A phenylalanine just past the end of a helix sits in the middle of this site, with a row of leucines on one side and a glutamate and a tyrosine on the other. The target is a helix-turn-helix domain-containing protein from Ruminococcus, and the binder is an 82-residue helical minibinder. Every structure here is a model, and every effect on binding is predicted from those models rather than measured.

Target sequence: MKKYLIKEYRKEFNYTQAQLAELVGCDQPMIARWENIEEDSDKTISNENIIKLAKIFNVKPSQIDPSITMSLKELIDSARLDGQYIARNCKASELYSLKNKLVRDMEYHNRDEVCLDILLISSLGNYEFEFYYDLLCEKTMTSKFITITSSFINGLNYSDVSTHEEQ

Starting binder: MLETLRKVFILVGRFVSSPKLIEIAAKNMVRFARRKGVSDEEADELMEELERIAEKYGGHEKAYETFLRVYKEDKRRRRRRR

The two are predicted to dock like this:
């Protein structure tokens, strides 16, 4: 029972530990140590490295470390990545109405509708609700919430959407 | 939490027409509910409410059928592991 889901993702991408280490910017023994951290261990991987791994595996940080607590910068980056994944997996025509609703609800400060829009759109990306649900339980249109949501929208509008198929 | 899932279902029926996307949303909502410890009784009650919503809003029938199928598949898999 490993604390972090690294080995499984590495094997899915057919990376050796040495190849993954090069992508992260560390040495191979470090990857070996990270993969072997037991669930009940006090040893941890830094949020910086969890975020690098998430980017490499094209998943969100919480899919590697379910207990992660992230800084504002990390939340902004994670939200953008989630938006990008959704844009890759959905046709622009399927997202058009939902994106427009989210943008409009943001413009009118319709906090409850923005929260529901984000939950719906994020669920289409095959990601866990838990991260966004916890944000939504704050129940305020704080600067933090607006900034993270804007980053999510920026990810949805990723200009390199040529990687997702058109119908 | 159950109220939030109900509200997301309403938006799915209103704004999502792709069967693939509806199924993805349903799978994610079931997975999330199970992680939060939603019981079979609570989930059954939610599904009954979703049925009532689908009867009231004609566009929600396909979403409900997909959600029901995904929920039943999840229950079947969980019973075999228990």
């Amino acid at each position: 029972m490993k604390k972090y889901l690294i080995k499984e993702y590495r094997k899915e991408f057919n990376y050796t530990q040495a190849q993954l280490a090069e992508l992260v910017g560390c040495d191979q023994p470090m990857i070996a140590r990270w993969e072997n951290i037991e669930e009940d261990s006090d040893k941890t991987i830094s949020n910086e490295n969890i975020i690098k791994l998430a980017k490499i595996f094209n998943v969100k940080p919480s899919q590697i470390d379910p207990s992660i607590t992230m800084s504002l910068k990390e939340l902004i980056d994670s939200a953008r990545l989630d938006g990008q994944y959704i844009a890759r997996n959905c046709k622009a025509s399927e997202l058009y109405s939902l994106k427009n609703k989210l943008v409009r609800d943001m413009e009118y400060h319709n906090r409850d509708e923005v929260c529901l829009d984000i939950l719906l759109i994020s669920s289409l990306g095959n990601y866990e609700f838990e991260f966004y649900y916890d944000l939504l339980c704050e129940k305020t249109m704080t600067s933090k919430f607006i900034t993270i949501t804007s980053s999510f929208i920026n990810g949805l509008n990723y200009s390199d959407v040529s990687t997702h198929e058109e119908q | 939490m159950l109220e939030t899932l109900r509200k997301v279902f309403i938006l799915v029926g209103r704004f999502v027409s792709s069967p693939k996307l509806i199924e993805i949303a349903a799978k994610n909502m079931v997975r999330f509910a199970r992680r939060k410890g939603v019981s079979d009784e609570e989930a059954d009650e939610l599904m009954e409410e979703l049925e009532r919503i689908a009867e009231k809003y004609g566009g929600h029938e396909k979403a409900y059928e997909t959600f029901l199928r995904v929920y039943k598949e999840d229950k079947r898999r969980r019973r075999r592991r228990r």

That phenylalanine is the target's Phe129, and the binder's Leu5, Met29 and Phe32 gather around it. Along the binder's first helix, Met1 and Thr4 rest on target Tyr133, while Lys7, Val8, Leu11 and Val12 cover target Leu116, Leu119 and Leu120. The second helix adds polar contacts, from Asn28 to the backbone of target Ser123 and from Lys36 to target Glu130.

The first mutant, V12I+F15Y+F32W, is predicted to bind more strongly than the starting design and becomes the best design so far. Each side chain grows but keeps its target partners: Ile12 has Leu120, Tyr15 has Leu98 and Lys101, and Trp32 has Phe129, Glu130 and Tyr133. Fuller packing is a plausible explanation, though we cannot say which change supplies it.

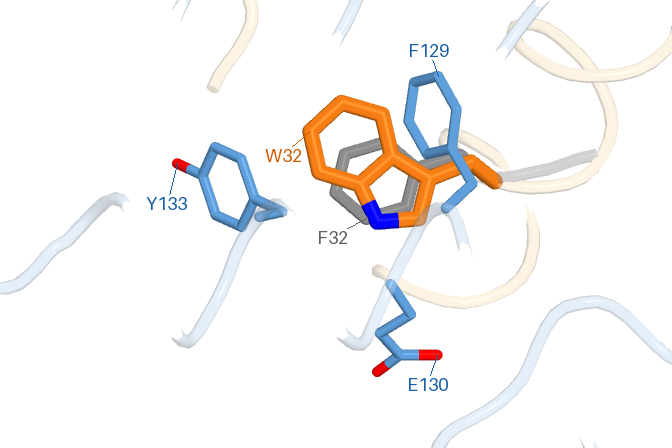
F32W beside target Phe129, Glu130 and Tyr133, with the old binder laid onto the new pose, the old side chain gray, the new one orange and target residues blue. In every panel, a dashed line is a polar contact in that particular model; the description keeps to bonds found in a majority of the models.

Carrying W32F+R81N, the binder forms a stronger predicted interaction than the best design so far, and both changes are kept. Phe32 touches the same target residues as the tryptophan did, so the larger ring appears unnecessary. Position 81, in the binder's fourth helix, has no lasting contact as either arginine or asparagine. The contacts do not explain the gain.

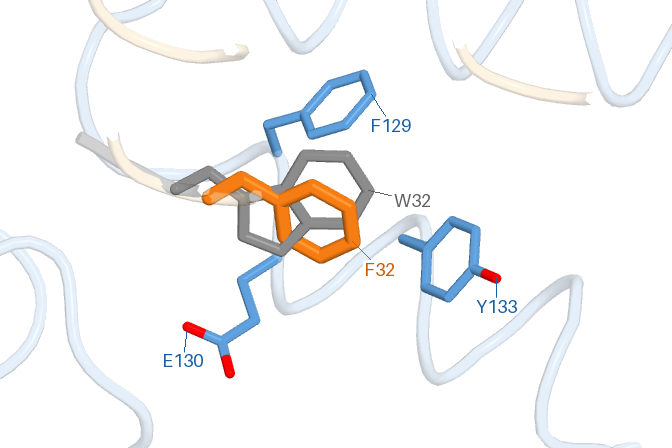
W32F with target Phe129, Glu130 and Tyr133.

M1V+V8F+N28Y is expected to weaken the complex greatly and is set aside. The model cannot place this mutant reliably, so we have only the old contacts to reason from. The binder's Met1 lay on target Tyr133, Val8 on target Leu120, and Asn28 hydrogen-bonded to the target backbone at Ser123. Aromatic rings replacing two compact residues could well crowd the interface.

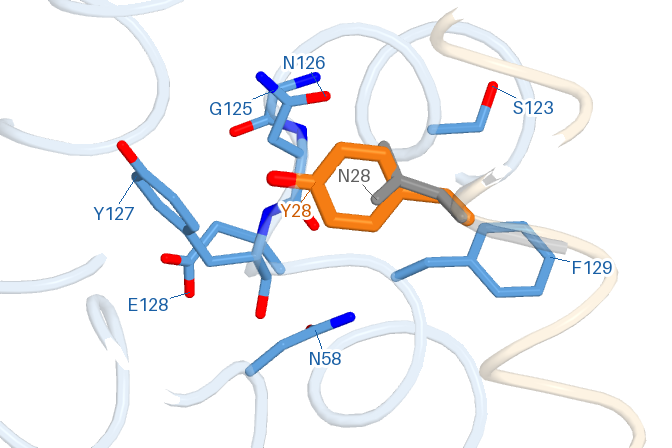
N28Y laid onto the earlier design's pose, near target Ser123, Gly125, Asn126 and Phe129.

The S18K+L21G mutant is predicted to bind much more weakly than the best design so far. In the binder, loop residue Ser18 touched target Glu94, and Leu21, early in the second helix, touched Cys90 and Glu94. Neither replacement holds a contact, despite the lysine's complementary charge. The binder shifts, and its Met29 and Lys36 lose target Phe129 and Asp134, the lysine's salt-bridge partner in the best design so far. Glycine removes packing and favors helices poorly, which may loosen the whole arrangement.

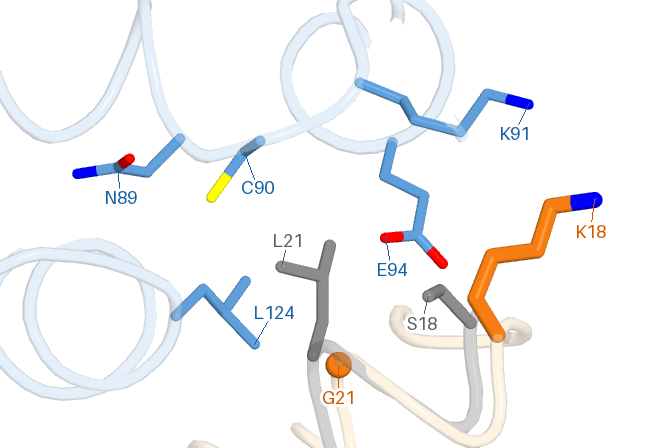
L21G and S18K near target Asn89, Cys90, Glu94 and Leu124.

With N28H+M29F, the predicted interaction is far weaker, and no dependable pose emerges. These neighbors on the binder's second helix provided the hydrogen bond to target Ser123 and packing against target Phe129. Rigid rings may fit poorly where a small amide and a flexible methionine sat.

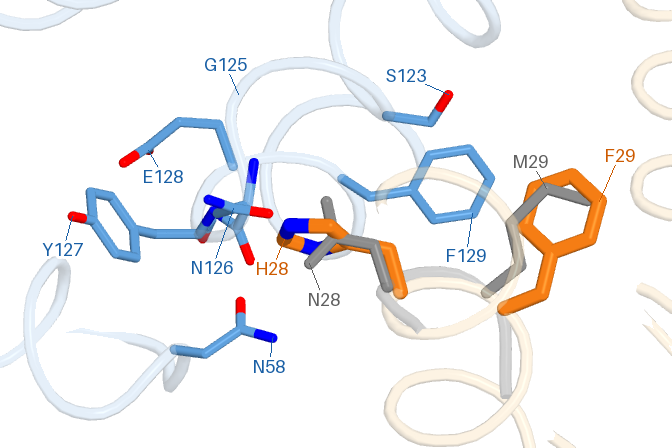
N28H and M29F laid onto the earlier design's pose, near target Ser123, Asn126 and Phe129.

R35M+K36A is expected to weaken the complex severely, leaving its geometry uncertain. The binder's Arg35 only grazed target Tyr9, Glu12, Gln63 and Glu130, whereas Lys36 paired with Asp134. Removing both positive charges probably leaves the second helix less suited to this acidic patch.

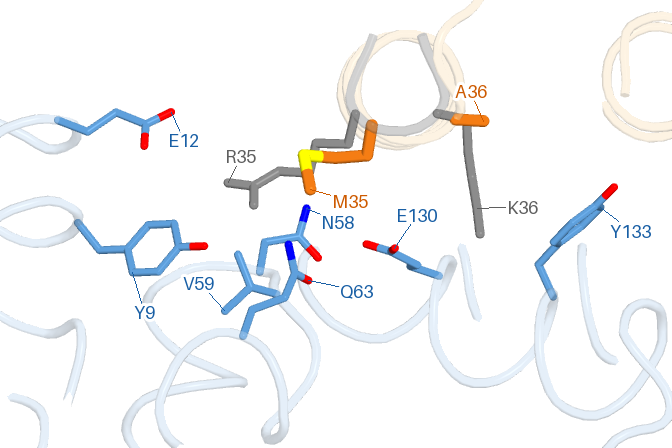
R35M and K36A laid onto the earlier design's pose, near target Tyr9, Glu12, Glu130 and Tyr133.

The M1D+L11N+L21K mutant is predicted to bind far less well, with no convincing placement. The binder's Met1 covered target Tyr133, Leu11 covered Leu116 and Leu120, and Leu21 covered Cys90 and Glu94. All three become polar or charged, and such groups are costly to bury without partners.

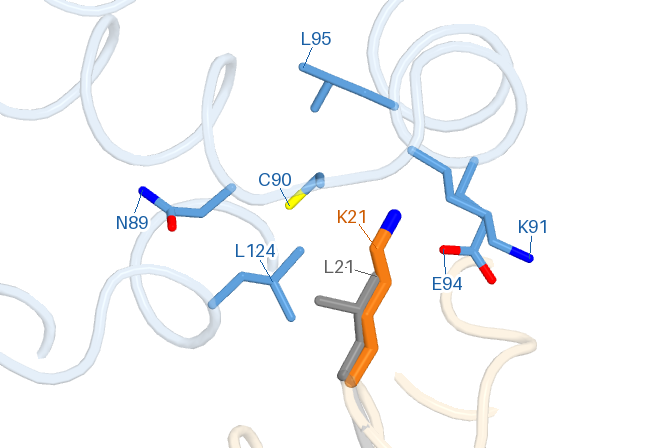
L21K laid onto the earlier design's pose, near target Asn89, Cys90, Glu94 and Leu124.

Carrying Y15F+I24N, the binder makes a stronger predicted interaction and becomes the best design so far. Phe15 keeps the tyrosine's contacts with target Leu98 and Lys101. On the second helix, Ile24 packed against target Leu124, whereas Asn24 hydrogen-bonds to the backbone of Leu124 and Gly125. The binder's Met29 also gains target Ser123, and Arg31 gains a hydrogen bond to target Asn126, although Val8 leaves target Leu120. An amide suits the exposed backbone where a target helix ends, making Asn24 an attractive explanation, but its effect is not separated from that of Phe15.

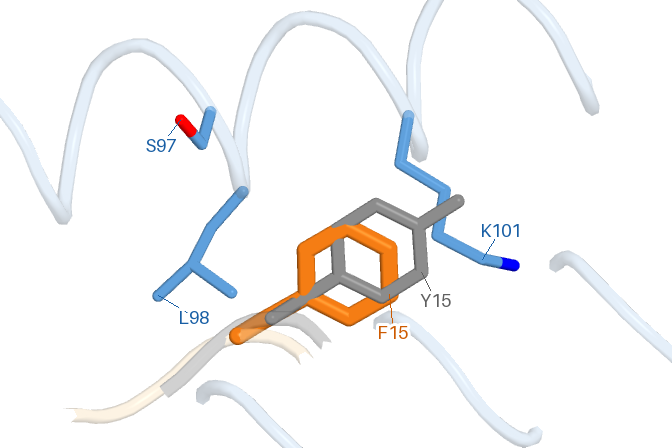
Y15F with target Ser97, Leu98 and Lys101.

M1R+F32S+K36E is expected to weaken the complex sharply, and the model finds no trustworthy pose. The binder's Met1 and Phe32 both touched target Tyr133, with Phe32 also covering Phe129 and Glu130. Serine cannot fill that space, and Glu36 puts a negative charge where lysine paired with target Asp134. Lost packing and repulsion could both contribute.

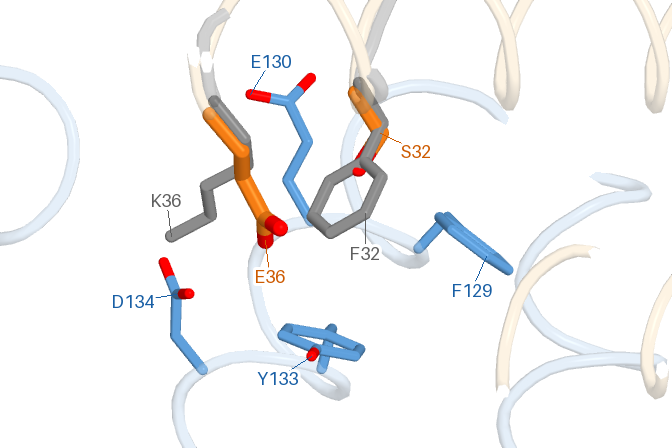
F32S and K36E laid onto the earlier design's pose, near target Phe129, Glu130, Tyr133 and Asp134.

The T4S+N28L+K36Y mutant is predicted to bind much more weakly, in a different pose. The binder's residue 4 moves from target Tyr133 to hydrogen bonds with Arg111 and the Leu136 backbone. Asn28 had bonded to the target backbone at Ser123 and Gly125, while Leu28 simply packs against Leu119, Ser122 and Ser123. Tyr36 rests on target Tyr133, and the Asp134 salt bridge is gone. The new contacts apparently do not make up for the polar ones that helped position the second helix.

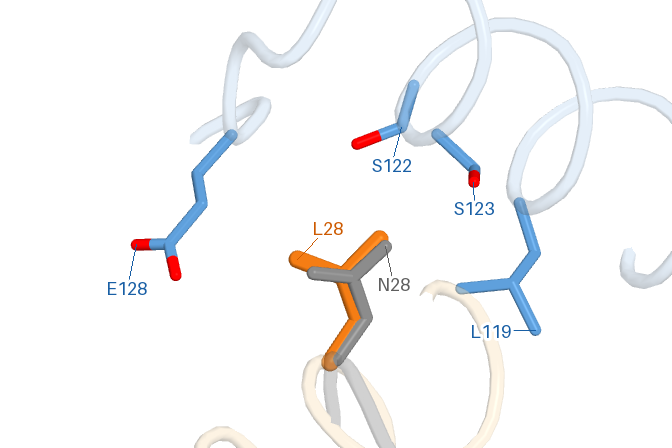
N28L near target Leu119, Ser122, Ser123 and Glu128, with the old binder laid onto the new pose.

With S18D+M29A+R35G, the predicted interaction is far weaker and the placement unreliable. The binder's Ser18 used its backbone to bond to target Glu94, which an aspartate might repel. Met29 covered target Ser123 and Phe129, and Arg35, in the best design so far, bridges target Glu12 and Glu130 while touching target Leu5. Alanine and glycine lack the reach for these contacts.

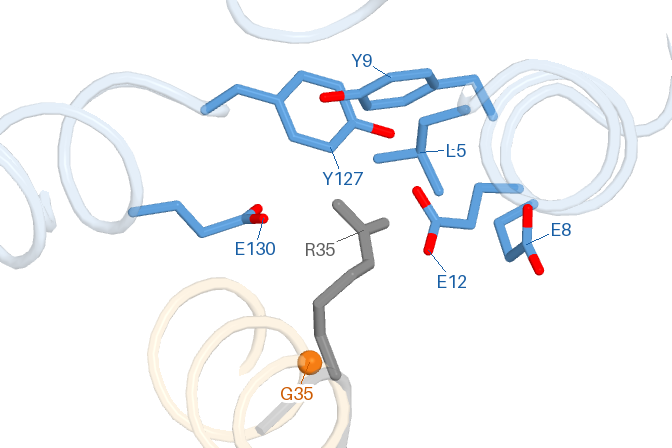
R35G laid onto the earlier design's pose, near target Leu5, Glu12, Tyr127 and Glu130.

K7F+A25D is expected to weaken the complex greatly, with no pose we can rely on. The binder's Lys7 lay against target Leu116, and Ala25 against target Ser123. Phenylalanine could in principle suit a leucine, so I suspect the aspartate, which brings charge into a close-packed spot, but the two are not tested apart.

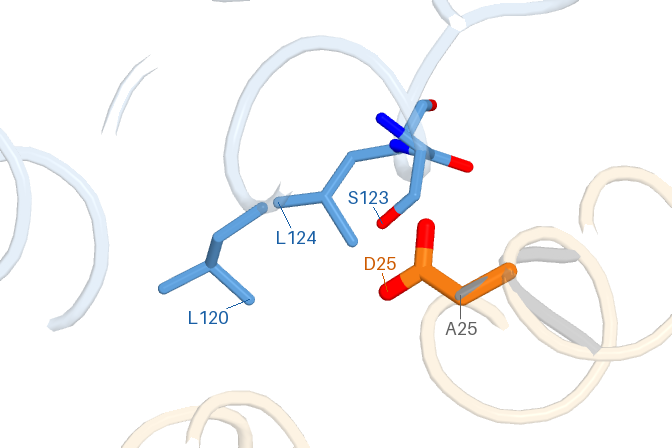
A25D laid onto the earlier design's pose, near target Leu120, Ser123 and Leu124.

The I12S+K36G mutant is predicted to bind far more weakly and has no well-defined pose. Serine gives up the hydrophobic bulk that the binder's Ile12 set against target Leu120, and glycine gives up the salt bridge to target Asp134. Both binder helices probably lose some of their hold.

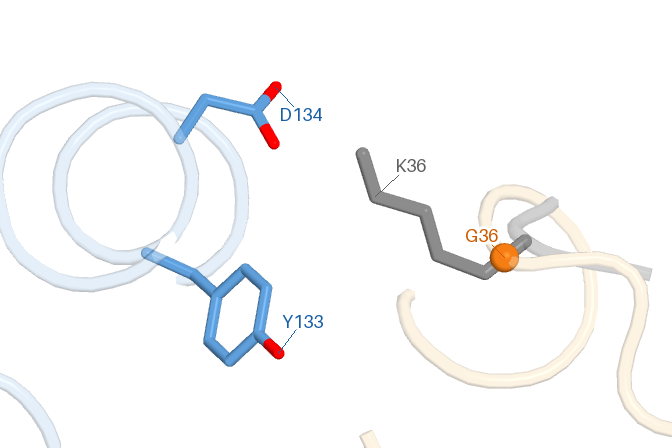
K36G laid onto the earlier design's pose, near target Tyr133 and Asp134.

Carrying L11I+S17E, the binder forms a much weaker predicted interaction. Ile11 retains target Leu116 and Leu120 and adds Lys101. In the binder's loop, Ser17 bonded to target Glu94 through both backbone and side chain, but Glu17 makes no lasting contact. Farther along, the binder's Leu21, Asn24 and Met29 lose target Cys90, Gly125 and Ser123, respectively. Repulsion between the glutamates seems the likelier cause, though isoleucine's branching could also disturb the fit.

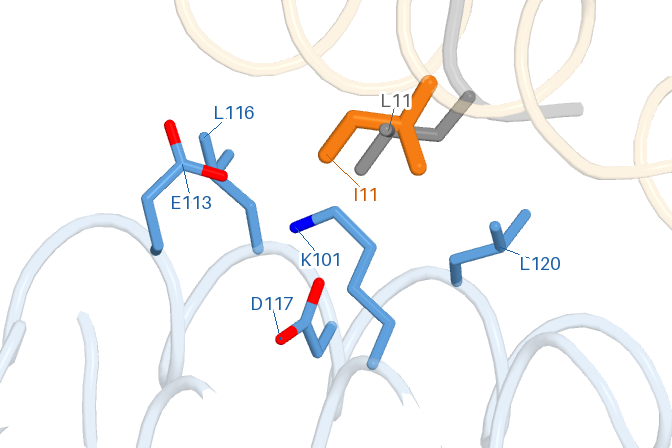
L11I with target Lys101, Leu116, Asp117 and Leu120.

I12H+S18T is expected to weaken the complex markedly, and the binder cannot be placed with assurance. Histidine offers a polar ring where Ile12 met target Leu120. Threonine could still make Ser18's backbone bond to target Glu94, but its branch may alter the loop.

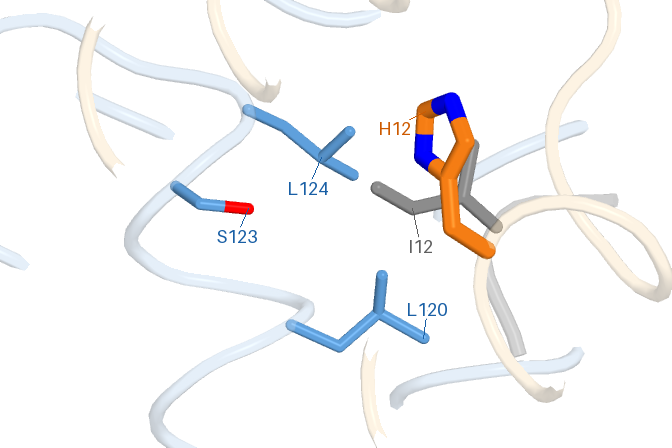
I12H near target Leu120, Ser123 and Leu124.

The N24V+R31L+K36E mutant is predicted to bind far less strongly, without a credible pose. Valine cannot reproduce Asn24's bonds to the target backbone. The binder's Arg31 packed against target Glu12 and Tyr127, hydrogen-bonded to Asn126 and paired with Glu130, and leucine could offer only packing. With the charge facing target Asp134 reversed too, much of the second helix's polar network is presumably lost.

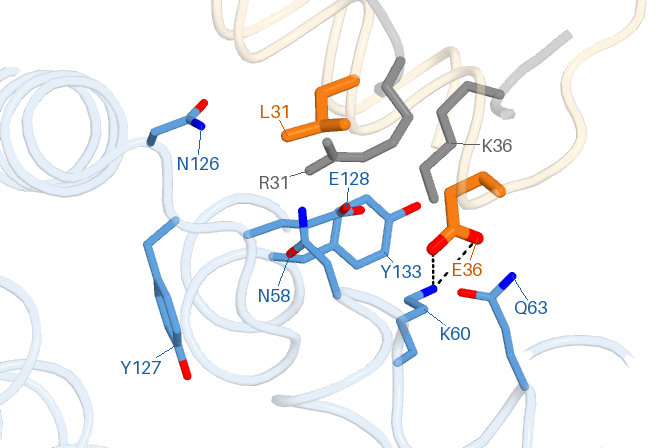
R31L and K36E near target Asn126, Tyr127, Glu128 and Tyr133.

With N28E+R35Q, the predicted interaction is much weaker and the pose unresolved. Glutamate cannot donate hydrogen bonds to backbone carbonyls, as the binder's Asn28 can around target Ser123 and Gly125. Glutamine lacks the charge with which Arg35 engaged target Glu12 and Glu130. The net move toward negative charge probably suits this surface poorly.

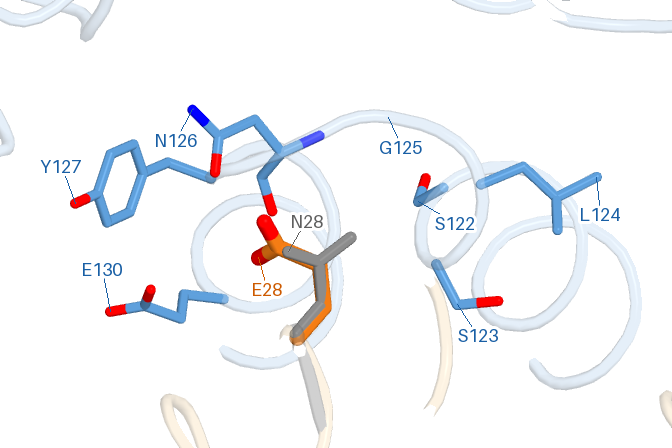
N28E laid onto the earlier design's pose, near target Ser123, Gly125, Asn126 and Glu130.

The best design overall is the one reached with Y15F+I24N. Since positions 15 and 32 have returned to phenylalanine, it differs from the start by V12I+I24N+R81N. It is predicted to bind far more strongly than the starting design, and its interface is modelled with confidence.

Final binder: MLETLRKVFILIGRFVSSPKLIENAAKNMVRFARRKGVSDEEADELMEELERIAEKYGGHEKAYETFLRVYKEDKRRRRRNR

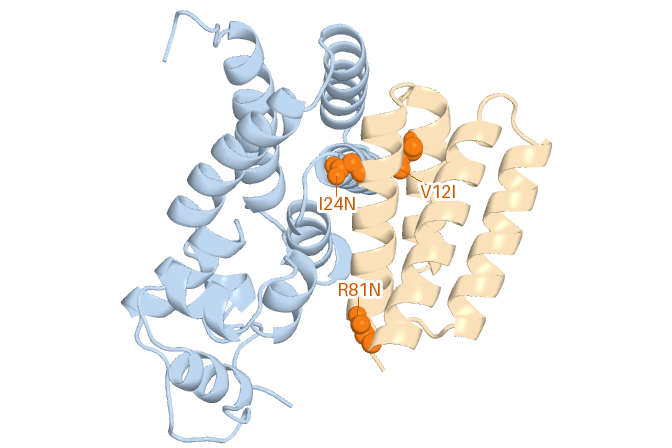
The whole final complex, with the target pale blue, the binder pale orange and the side chains that differ from the start as orange spheres.

Every mutant combines changes, so preferences at single positions remain inferences. The predictions favor a hydrophobic center, with binder Leu11 and Ile12 on the target's Leu116 and Leu120, and binder Leu5, Val8, Met29 and Phe32 around target Phe129. They also favor keeping binder Met1 on target Tyr133, an aromatic ring at 15 against target Leu98 and Lys101, Leu21 by target Cys90, and a small residue at 25.

Around that center, the favored binder has asparagines at 24 and 28 for the target backbone from Ser123 to Gly125, serines at 17 and 18 for target Glu94, and positive side chains at 31, 35 and 36 for target Glu12, Glu130 and Asp134. The predictions argue against acids facing those carboxylates, polar replacements in the hydrophobic center, rings at 28, and glycines in place of the second helix's contact residues.